Single substitutions in a nanobody modelled against aminopyrimidine aminohydrolase

The starting design was a 119-residue nanobody (VHH) that could not be placed with confidence on its target, an aminopyrimidine aminohydrolase from Chloroflexota. Nothing here was measured: every structure and effect on binding is a prediction, best read as an informed guess.

Target sequence: MSTKEFSDQLKAEAQVIWEAIFSHPFLEAIQHGTLPKSQFSNYLCQDYHYLEGFARSAALLLARAEDPISLRLLSKRILTPVERSFHSHLFELLNLDLEVVEQVQSKPTNLAYVNHMLVTASLGEGIGEGAAALLPCPWTYHELGKRLPKNSRNPNLPEAFREWIDFYDQGFLTESVRAWRELVDTAAITAGPLQLARMRKAFLTSCYYEFLFWEMAWQEEEWPTLNQ

Starting nanobody: QVQLQESGGGLVQAGGSLRLSCAASGIIDDDADAAWYRQTPGKQRERIAIIIGKVPKFYVDSVKGRFTISRDDAKNTMYLQMNSLIPEDTAVYYCNLKYDWFRYRDDFWGRGTQVTVSS

Computed backbone of the complex, before any changes:
């Protein structure tokens, strides 16, 4: 019995990039406690700003949804960004002033990822392309949570790292992943070949941006400094 | 305006149990974070338990396994079940409800309830 859902096909096509995401050195450094706390803090600041862009992209899809099921699913995604509250909790543990965090500028990769989602949500033939662009974020973090070791009992890990690991291990993204997959799979039922191709491209592009987000954090990406 | 009222504190012998309740008046966002803090005289408030949104729960090591935080949104009430109490748990306990949505922030506190654990 083979998998028939479009989102299952998308996951299969992303296998190589997903393995690269889950084995990224940044994630290994968190798990071993070798990542500098300042570098972890910088990642969290970027992810904090990323989630605003994610929520705005979901709102654009909500405005374009014309069936009751999609309207209900999308409205839930805008109002309950659990990661945003969790970031505030971690900032307290790291002694970061939230007002300072809000002034942090999005790095080039972060901006590009958010713009990819905003454009796809706004200009897709229907909501399918945008839903496909937004699906990798919750899905890869959900799957990462399953792969993270239960190292939260390791007393040598910084508390913020232990809580970050434990947060994703608690399965809180299960409903989010189900909702985004349902949006994608439903849209795919009525999509023609060209729309299916755009949905596939949007999904895979976001998968590459998930990997690049770890690269951005690991390499400490900056806007270039340009002298006159 | 949301107001929080704790109840269930008091005097208990070591090894005993107490259940603290925190009733909210007004409409609360069911996505708000619910937390319990405690404070002994002369020390800073310590957050001892938190529910982030509806699912993730975190506890400080000193209460892990002994205390359980929960919430009942239908009753607008938060709970802290405290088991196997020790004298070091003696403190004023505060409930806290925090909502942080983008740049919108609410932070509500109860008046506190005294818990005294006798040896």
């Amino acid at each position: 019995m083979s998998t028939k859902e479009f989102s299952d096909q998308l996951k299969a096509e992303a296998q190589v990039i997903w393995e690269a995401i889950f084995s990224h050195p940044f994630l290994e450094a968190i798990q071993h406690g070798t990542l500098p706390k300042s570098q972890f803090s910088n990642y969290l600041c970027q992810d904090y700003h990323y989630l605003e862009g994610f929520a705005r992209s979901a709102a654009l899809l909500l405005a374009r949804a014309e069936d009751p099921i999609s309207l209900r699913l999308l409205s839930k995604r805008i109002l309950t960004p659990v990661e945003r509250s969790f970031h505030s909790h971690l900032f307290e543990l790291l002694n970061l002033d939230l007002e300072v965090v809000e002034q942090v500028q999005s790095k080039p990769t972060n901006l590009a990822y958010v713009n990819h989602m905003l454009v796809t949500a706004s200009l897709g033939e229907g909501i399918g392309e945008g839903a496909a662009a937004l699906l990798p974020c919750p899905w890869t973090y959900h799957e990462l949570g399953k792969r993270l070791p239960k190292n939260s009992r390791n007393p040598n890990l910084p508390e913020a790292f232990r809580e970050w690991i434990d947060f994703y291990d608690q399965g809180f993204l299960t409903e989010s992943v189900r909702a985004w997959r349902e949006l994608v799979d439903t849209a795919a039922i009525t999509a023609g070949p060209l729309q299916l191709a755009r949905m596939r491209k949007a999904f895979l592009t976001s998968c590459y941006y998930e990997f690049l987000f770890w690269e951005m954090a690991w390499q400490e990406e900056e806007w270039p400094t340009l002298n006159q | 305006q949301v107001q929080l009222q704790e109840s269930g504190g008091g005097l208990v012998q070591a090894g005993g149990s107490l259940r603290l309740s925190c009733a909210a008046s007004g409409i609360i966002d069911d996505d708000a974070d619910a937390a319990w803090y405690r404070q002994t005289p002369g020390k800073q408030r310590e957050r001892i338990a938190i529910i982030i949104g509806k699912v993730p729960k975190f506890y400080v090591d000193s209460v892990k396994g002994r205390f359980t935080i929960s919430r009942d949104d239908a009753k607008n009430t938060m709970y802290l079940q405290m088991n196997s109490l020790i004298p070091e748990d003696t403190a004023v306990y505060y409930c806290n409800l925090k909502y942080d949505w983008f740049r919108y922030r609410d932070d509500f506190w109860g008046r506190g309830t005294q818990v005294t654990v006798s040896s």

Residues are numbered sequentially along each chain, not by an antibody scheme. Each mutant was compared with the parent sequence, meaning the best design up to that point.

The first substitution, F58L, exchanged a CDR2 phenylalanine, whose contacts were unknown, for leucine. Predicted affinity was higher, and the mutant became the parent sequence. The nanobody now had a defined position, with L58 against target F86, E163, D166 and F167. The smaller side chain probably fitted this helical patch of aromatic and acidic residues better than a rigid ring.

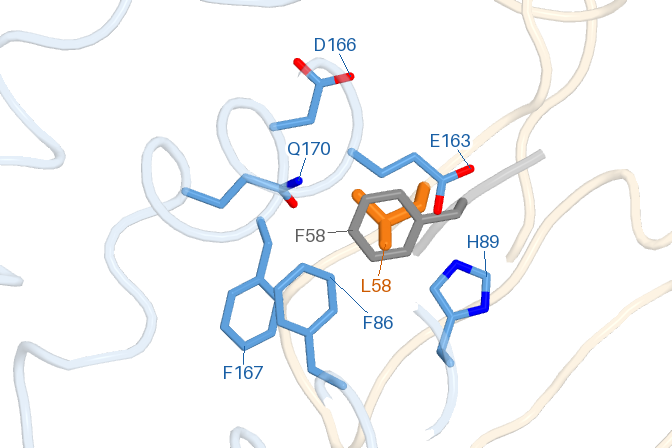
F58L with target F86, E163, D166 and F167, showing the old side chain in gray, the new one in orange and target residues in blue. Throughout, dashed lines are the polar contacts of just the one model drawn; the discussion ignores those that don't recur across predictions.

P56N replaced a CDR2 proline that lay against target V82, F167 and F172. The modelled interface deteriorated sharply. The nanobody could no longer be placed reliably, perhaps because a polar amide was a poor partner for these hydrophobic residues.

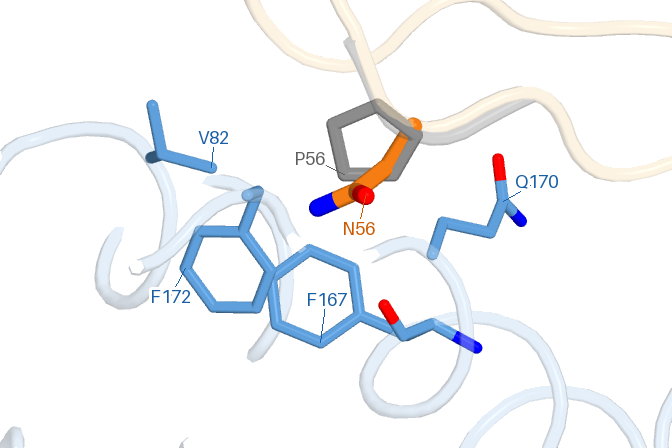
P56N laid onto the earlier design's pose, with target V82, F167, Q170 and F172.

In CDR3, K98R changed a lysine that had no consistent contact with the target. It was predicted to be advantageous and was carried forward. R98 rested on target H89 and formed a salt bridge with E92, while binder R47 gave up its hydrogen bond to H89. Arginine's longer reach and flat guanidinium group plausibly let it engage ring and carboxylate together.

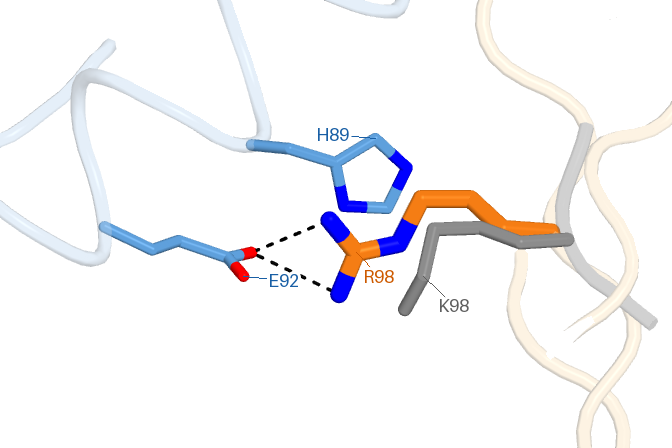
K98R with target H89 and E92.

P56I put isoleucine in place of the proline, which at this stage touched target F167 and F172. Predicted affinity was lower, so proline stayed. I56 kept those partners and added Q170, but binder L58 lost target F167, binder F102 lost target A55, and binder R103 lost its salt bridge to target E52. The extra bulk may have nudged the whole nanobody.

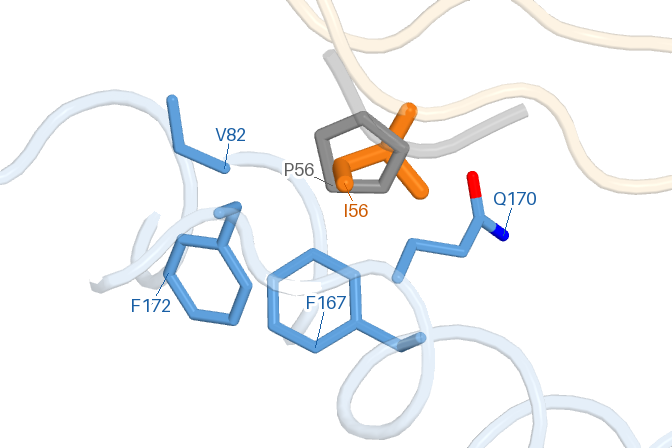
P56I among target V82, F167, Q170 and F172.

R103H altered a CDR3 arginine that formed salt bridges with target E52 and E102. The substitution was predicted to be tolerated, without a gain, and was not kept. Histidine hydrogen-bonded to E102 instead, suggesting that the salt bridges offered little beyond a simple polar contact.

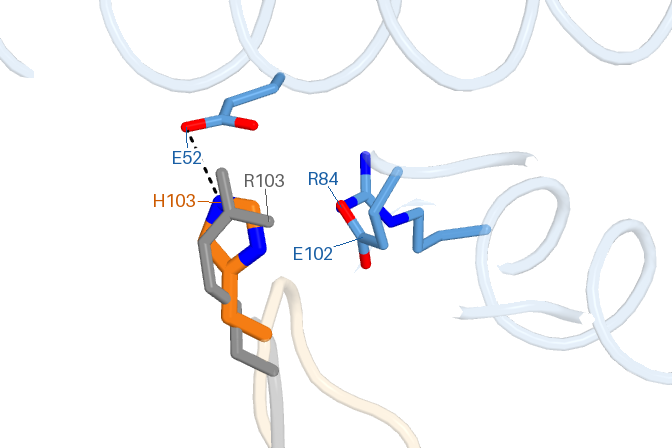
R103H with target E52, R84 and E102.

W101L removed a CDR3 tryptophan with no persistent partner on the target. Predicted affinity was essentially unchanged, and the parent sequence stood. Leucine reached L79 in a target loop, but that hydrophobic contact apparently added little.

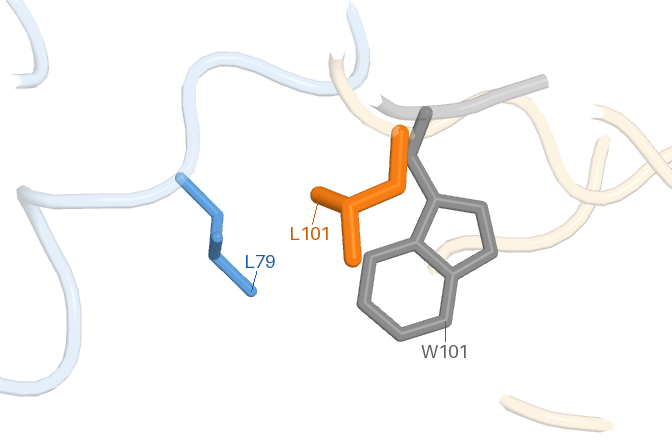
W101L beside target L79.

P56V placed valine where the CDR2 proline met target F167 and F172. The modelled interface neither improved nor deteriorated, and proline was retained. Like isoleucine, valine touched F167, Q170 and F172 and cost binder F102 its contact with target A55, but it spared the contacts of binder L58 and R103. A nonpolar side chain close to proline's size therefore seemed sufficient, even without the ring.

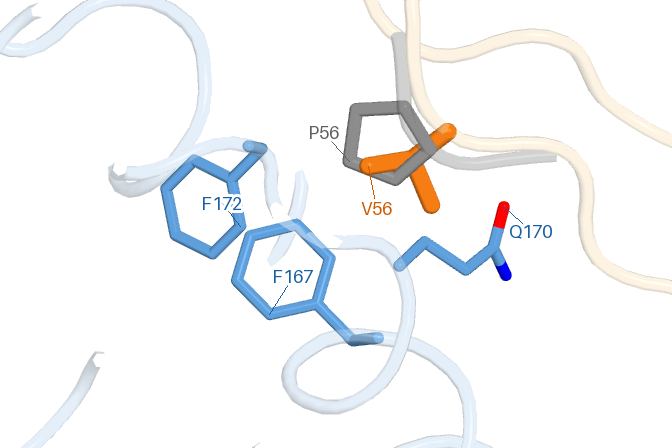
P56V with target F167, Q170 and F172.

In CDR1, D33S replaced an aspartate that hydrogen-bonded to target S85 and H89. The modelled interface improved, making this the new parent sequence. Serine kept the same partners, and the gains came elsewhere: binder V55 met target Q170, binder D100 hydrogen-bonded to target S85, and binder F102 made a backbone hydrogen bond to target Y48 while leaving A55. A small neutral hydroxyl may have let the neighbouring loops settle more comfortably than a carboxylate did.

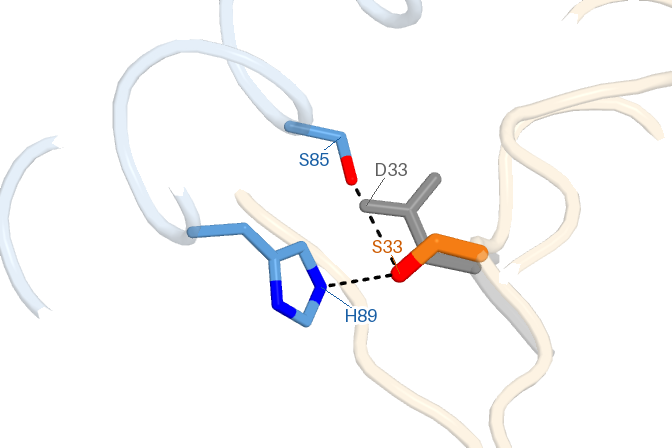
D33S with target S85 and H89.

L58F restored the original phenylalanine where leucine sat against target F86, E163, D166 and F167. Predicted affinity was much lower, and leucine stayed. The ring kept all those contacts except D166. Binder R47 switched its salt bridge from target E163 to E92, and binder I52 and D61 stopped packing against target F167 and R162, respectively. The larger ring seemed to displace its neighbours, in keeping with the earlier benefit of F58L.

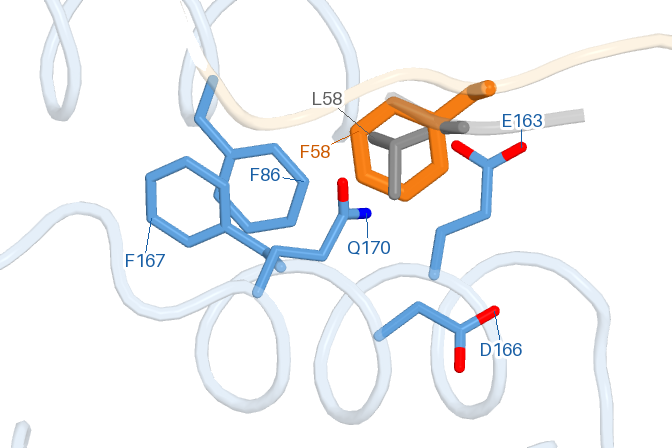
L58F among target F86, E163, D166 and F167.

I50L swapped a CDR2 isoleucine resting on target H89 for its isomer. Predicted affinity held about level, and the substitution was not adopted. Leucine also lay on H89, so either branching pattern apparently served. Binder S33 lost its hydrogen bond to target S85 at no evident cost.

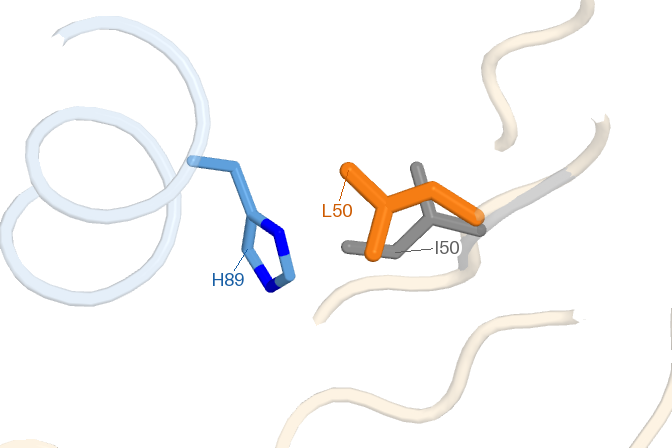
I50L beside target H89.

G53P introduced proline at a CDR2 glycine that only grazed target V82. This was predicted to be severely damaging and was dropped. No reliable placement remained, so there were no contacts to explain the result. The loop may have needed a backbone shape that proline cannot adopt, or simply lacked room for the ring.

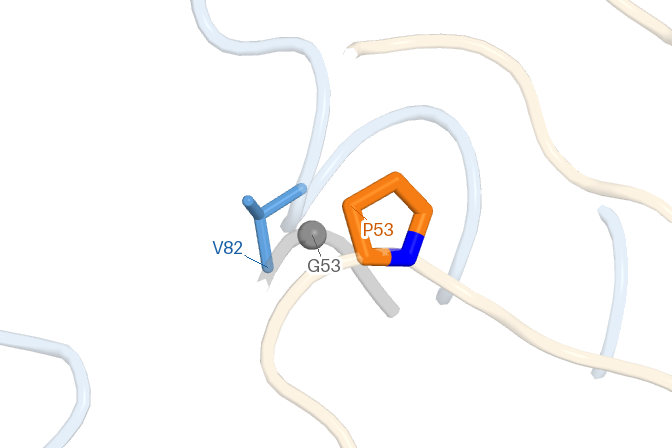
G53P with target V82.

P56W put tryptophan at the proline, which by now contacted target V82, F167 and F172. The modelled interface deteriorated, leaving the parent sequence in place. Tryptophan spread over V82, Q170, G171 and F172 but missed F167, as binder I52 now did too, and binder V55 lost Q170. New contacts, including a hydrogen bond from binder Y37 to target E92, did not compensate. As with isoleucine, added bulk appeared to disturb the packing around F167.

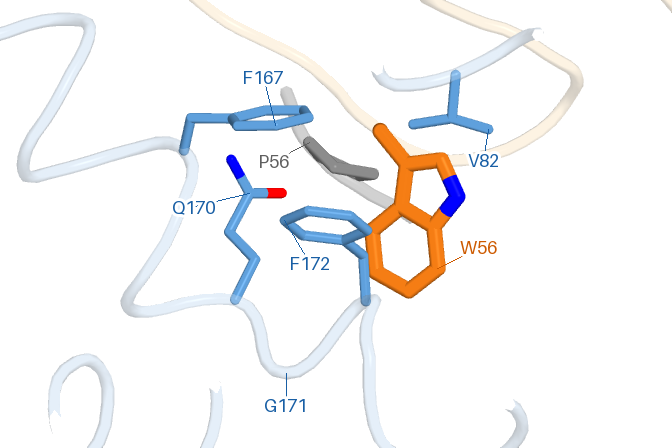
P56W among target V82, F167, Q170, G171 and F172.

R98H replaced the CDR3 arginine, which lay on target H89, hydrogen-bonded to S88 and H89, and paired with E92. Predicted affinity was lower, and arginine was kept. Histidine touched only S85. Binder D100 moved from target S85 to R84, and binder F102 lost its hydrogen bond to target Y48 while meeting E52. Since lysine had also fared worse, the position probably needed arginine's combination of reach, charge and hydrogen bonding.

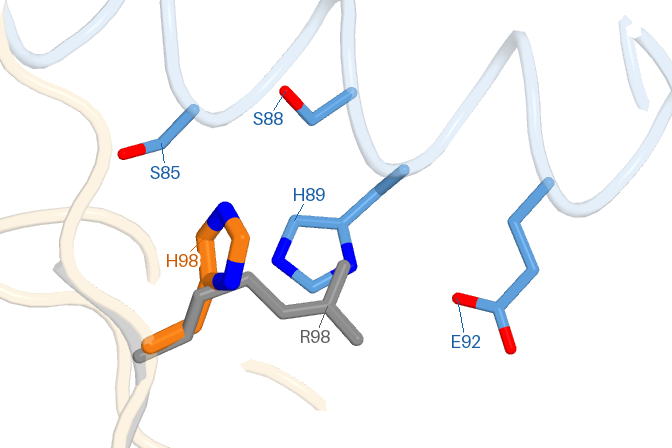
R98H with target S85, S88, H89 and E92.

W101I changed the CDR3 tryptophan, still without a regular target contact, to isoleucine. It was predicted to be tolerated but no better, and was not carried forward. Isoleucine touched target L79, as leucine had. Binder framework residues gained contacts with target E92 and E159, while binder S33 and F102 lost their hydrogen bonds to target S85 and Y48. The choice among these hydrophobic side chains seemed to matter little.

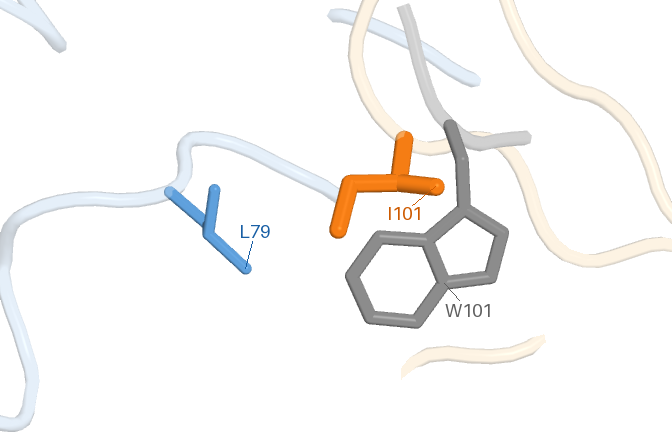
W101I beside target L79.

L58R put arginine at the CDR2 leucine nestled among target F86, E163, D166 and F167. Predicted affinity was far lower, and the mutant was set aside. It had no dependable position on the target. Although the nearby acids might seem to invite a positive charge, a long charged side chain probably could not reproduce leucine's fit against the phenylalanines.

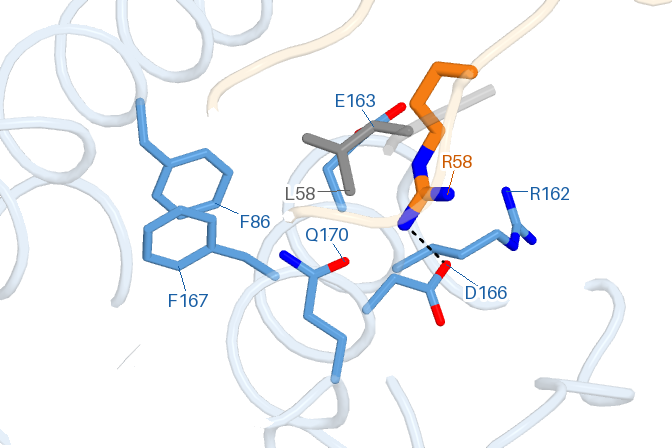
L58R with target F86, R162, E163, D166 and F167.

The best design overall carried F58L, K98R and D33S. Its predicted affinity was far higher than that of the starting design, although confidence in the modelled interface was only moderate.

Final nanobody: QVQLQESGGGLVQAGGSLRLSCAASGIIDDDASAAWYRQTPGKQRERIAIIIGKVPKLYVDSVKGRFTISRDDAKNTMYLQMNSLIPEDTAVYYCNLRYDWFRYRDDFWGRGTQVTVSS

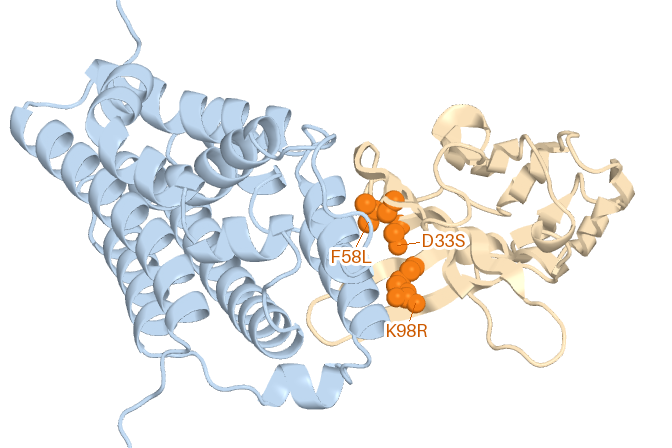
The whole final complex, with the target in pale blue, the binder in pale orange and the side chains changed by D33S, F58L and K98R as orange spheres.

Against this target, the predictions favored compact nonpolar CDR2 side chains on the patch formed by target V82, F86, F167 and F172: leucine at binder position 58 and proline or valine at 56, flanked by I52 and V55. On the polar helix face of target S85, S88, H89 and E92, they favored arginine at binder position 98 and a small neutral serine at 33. Salt bridges from binder R47, D61, K64 and R105 to target E163, R162, D166 and E92, respectively, also appeared in the final model, but their value was untested. Binder positions 50, 101 and 103 accepted the substitutions tried without benefit. The choices predicted to be worth avoiding were phenylalanine or arginine at 58, asparagine or the bulkier isoleucine and tryptophan at 56, lysine or histidine at 98, aspartate at 33, and proline in place of G53.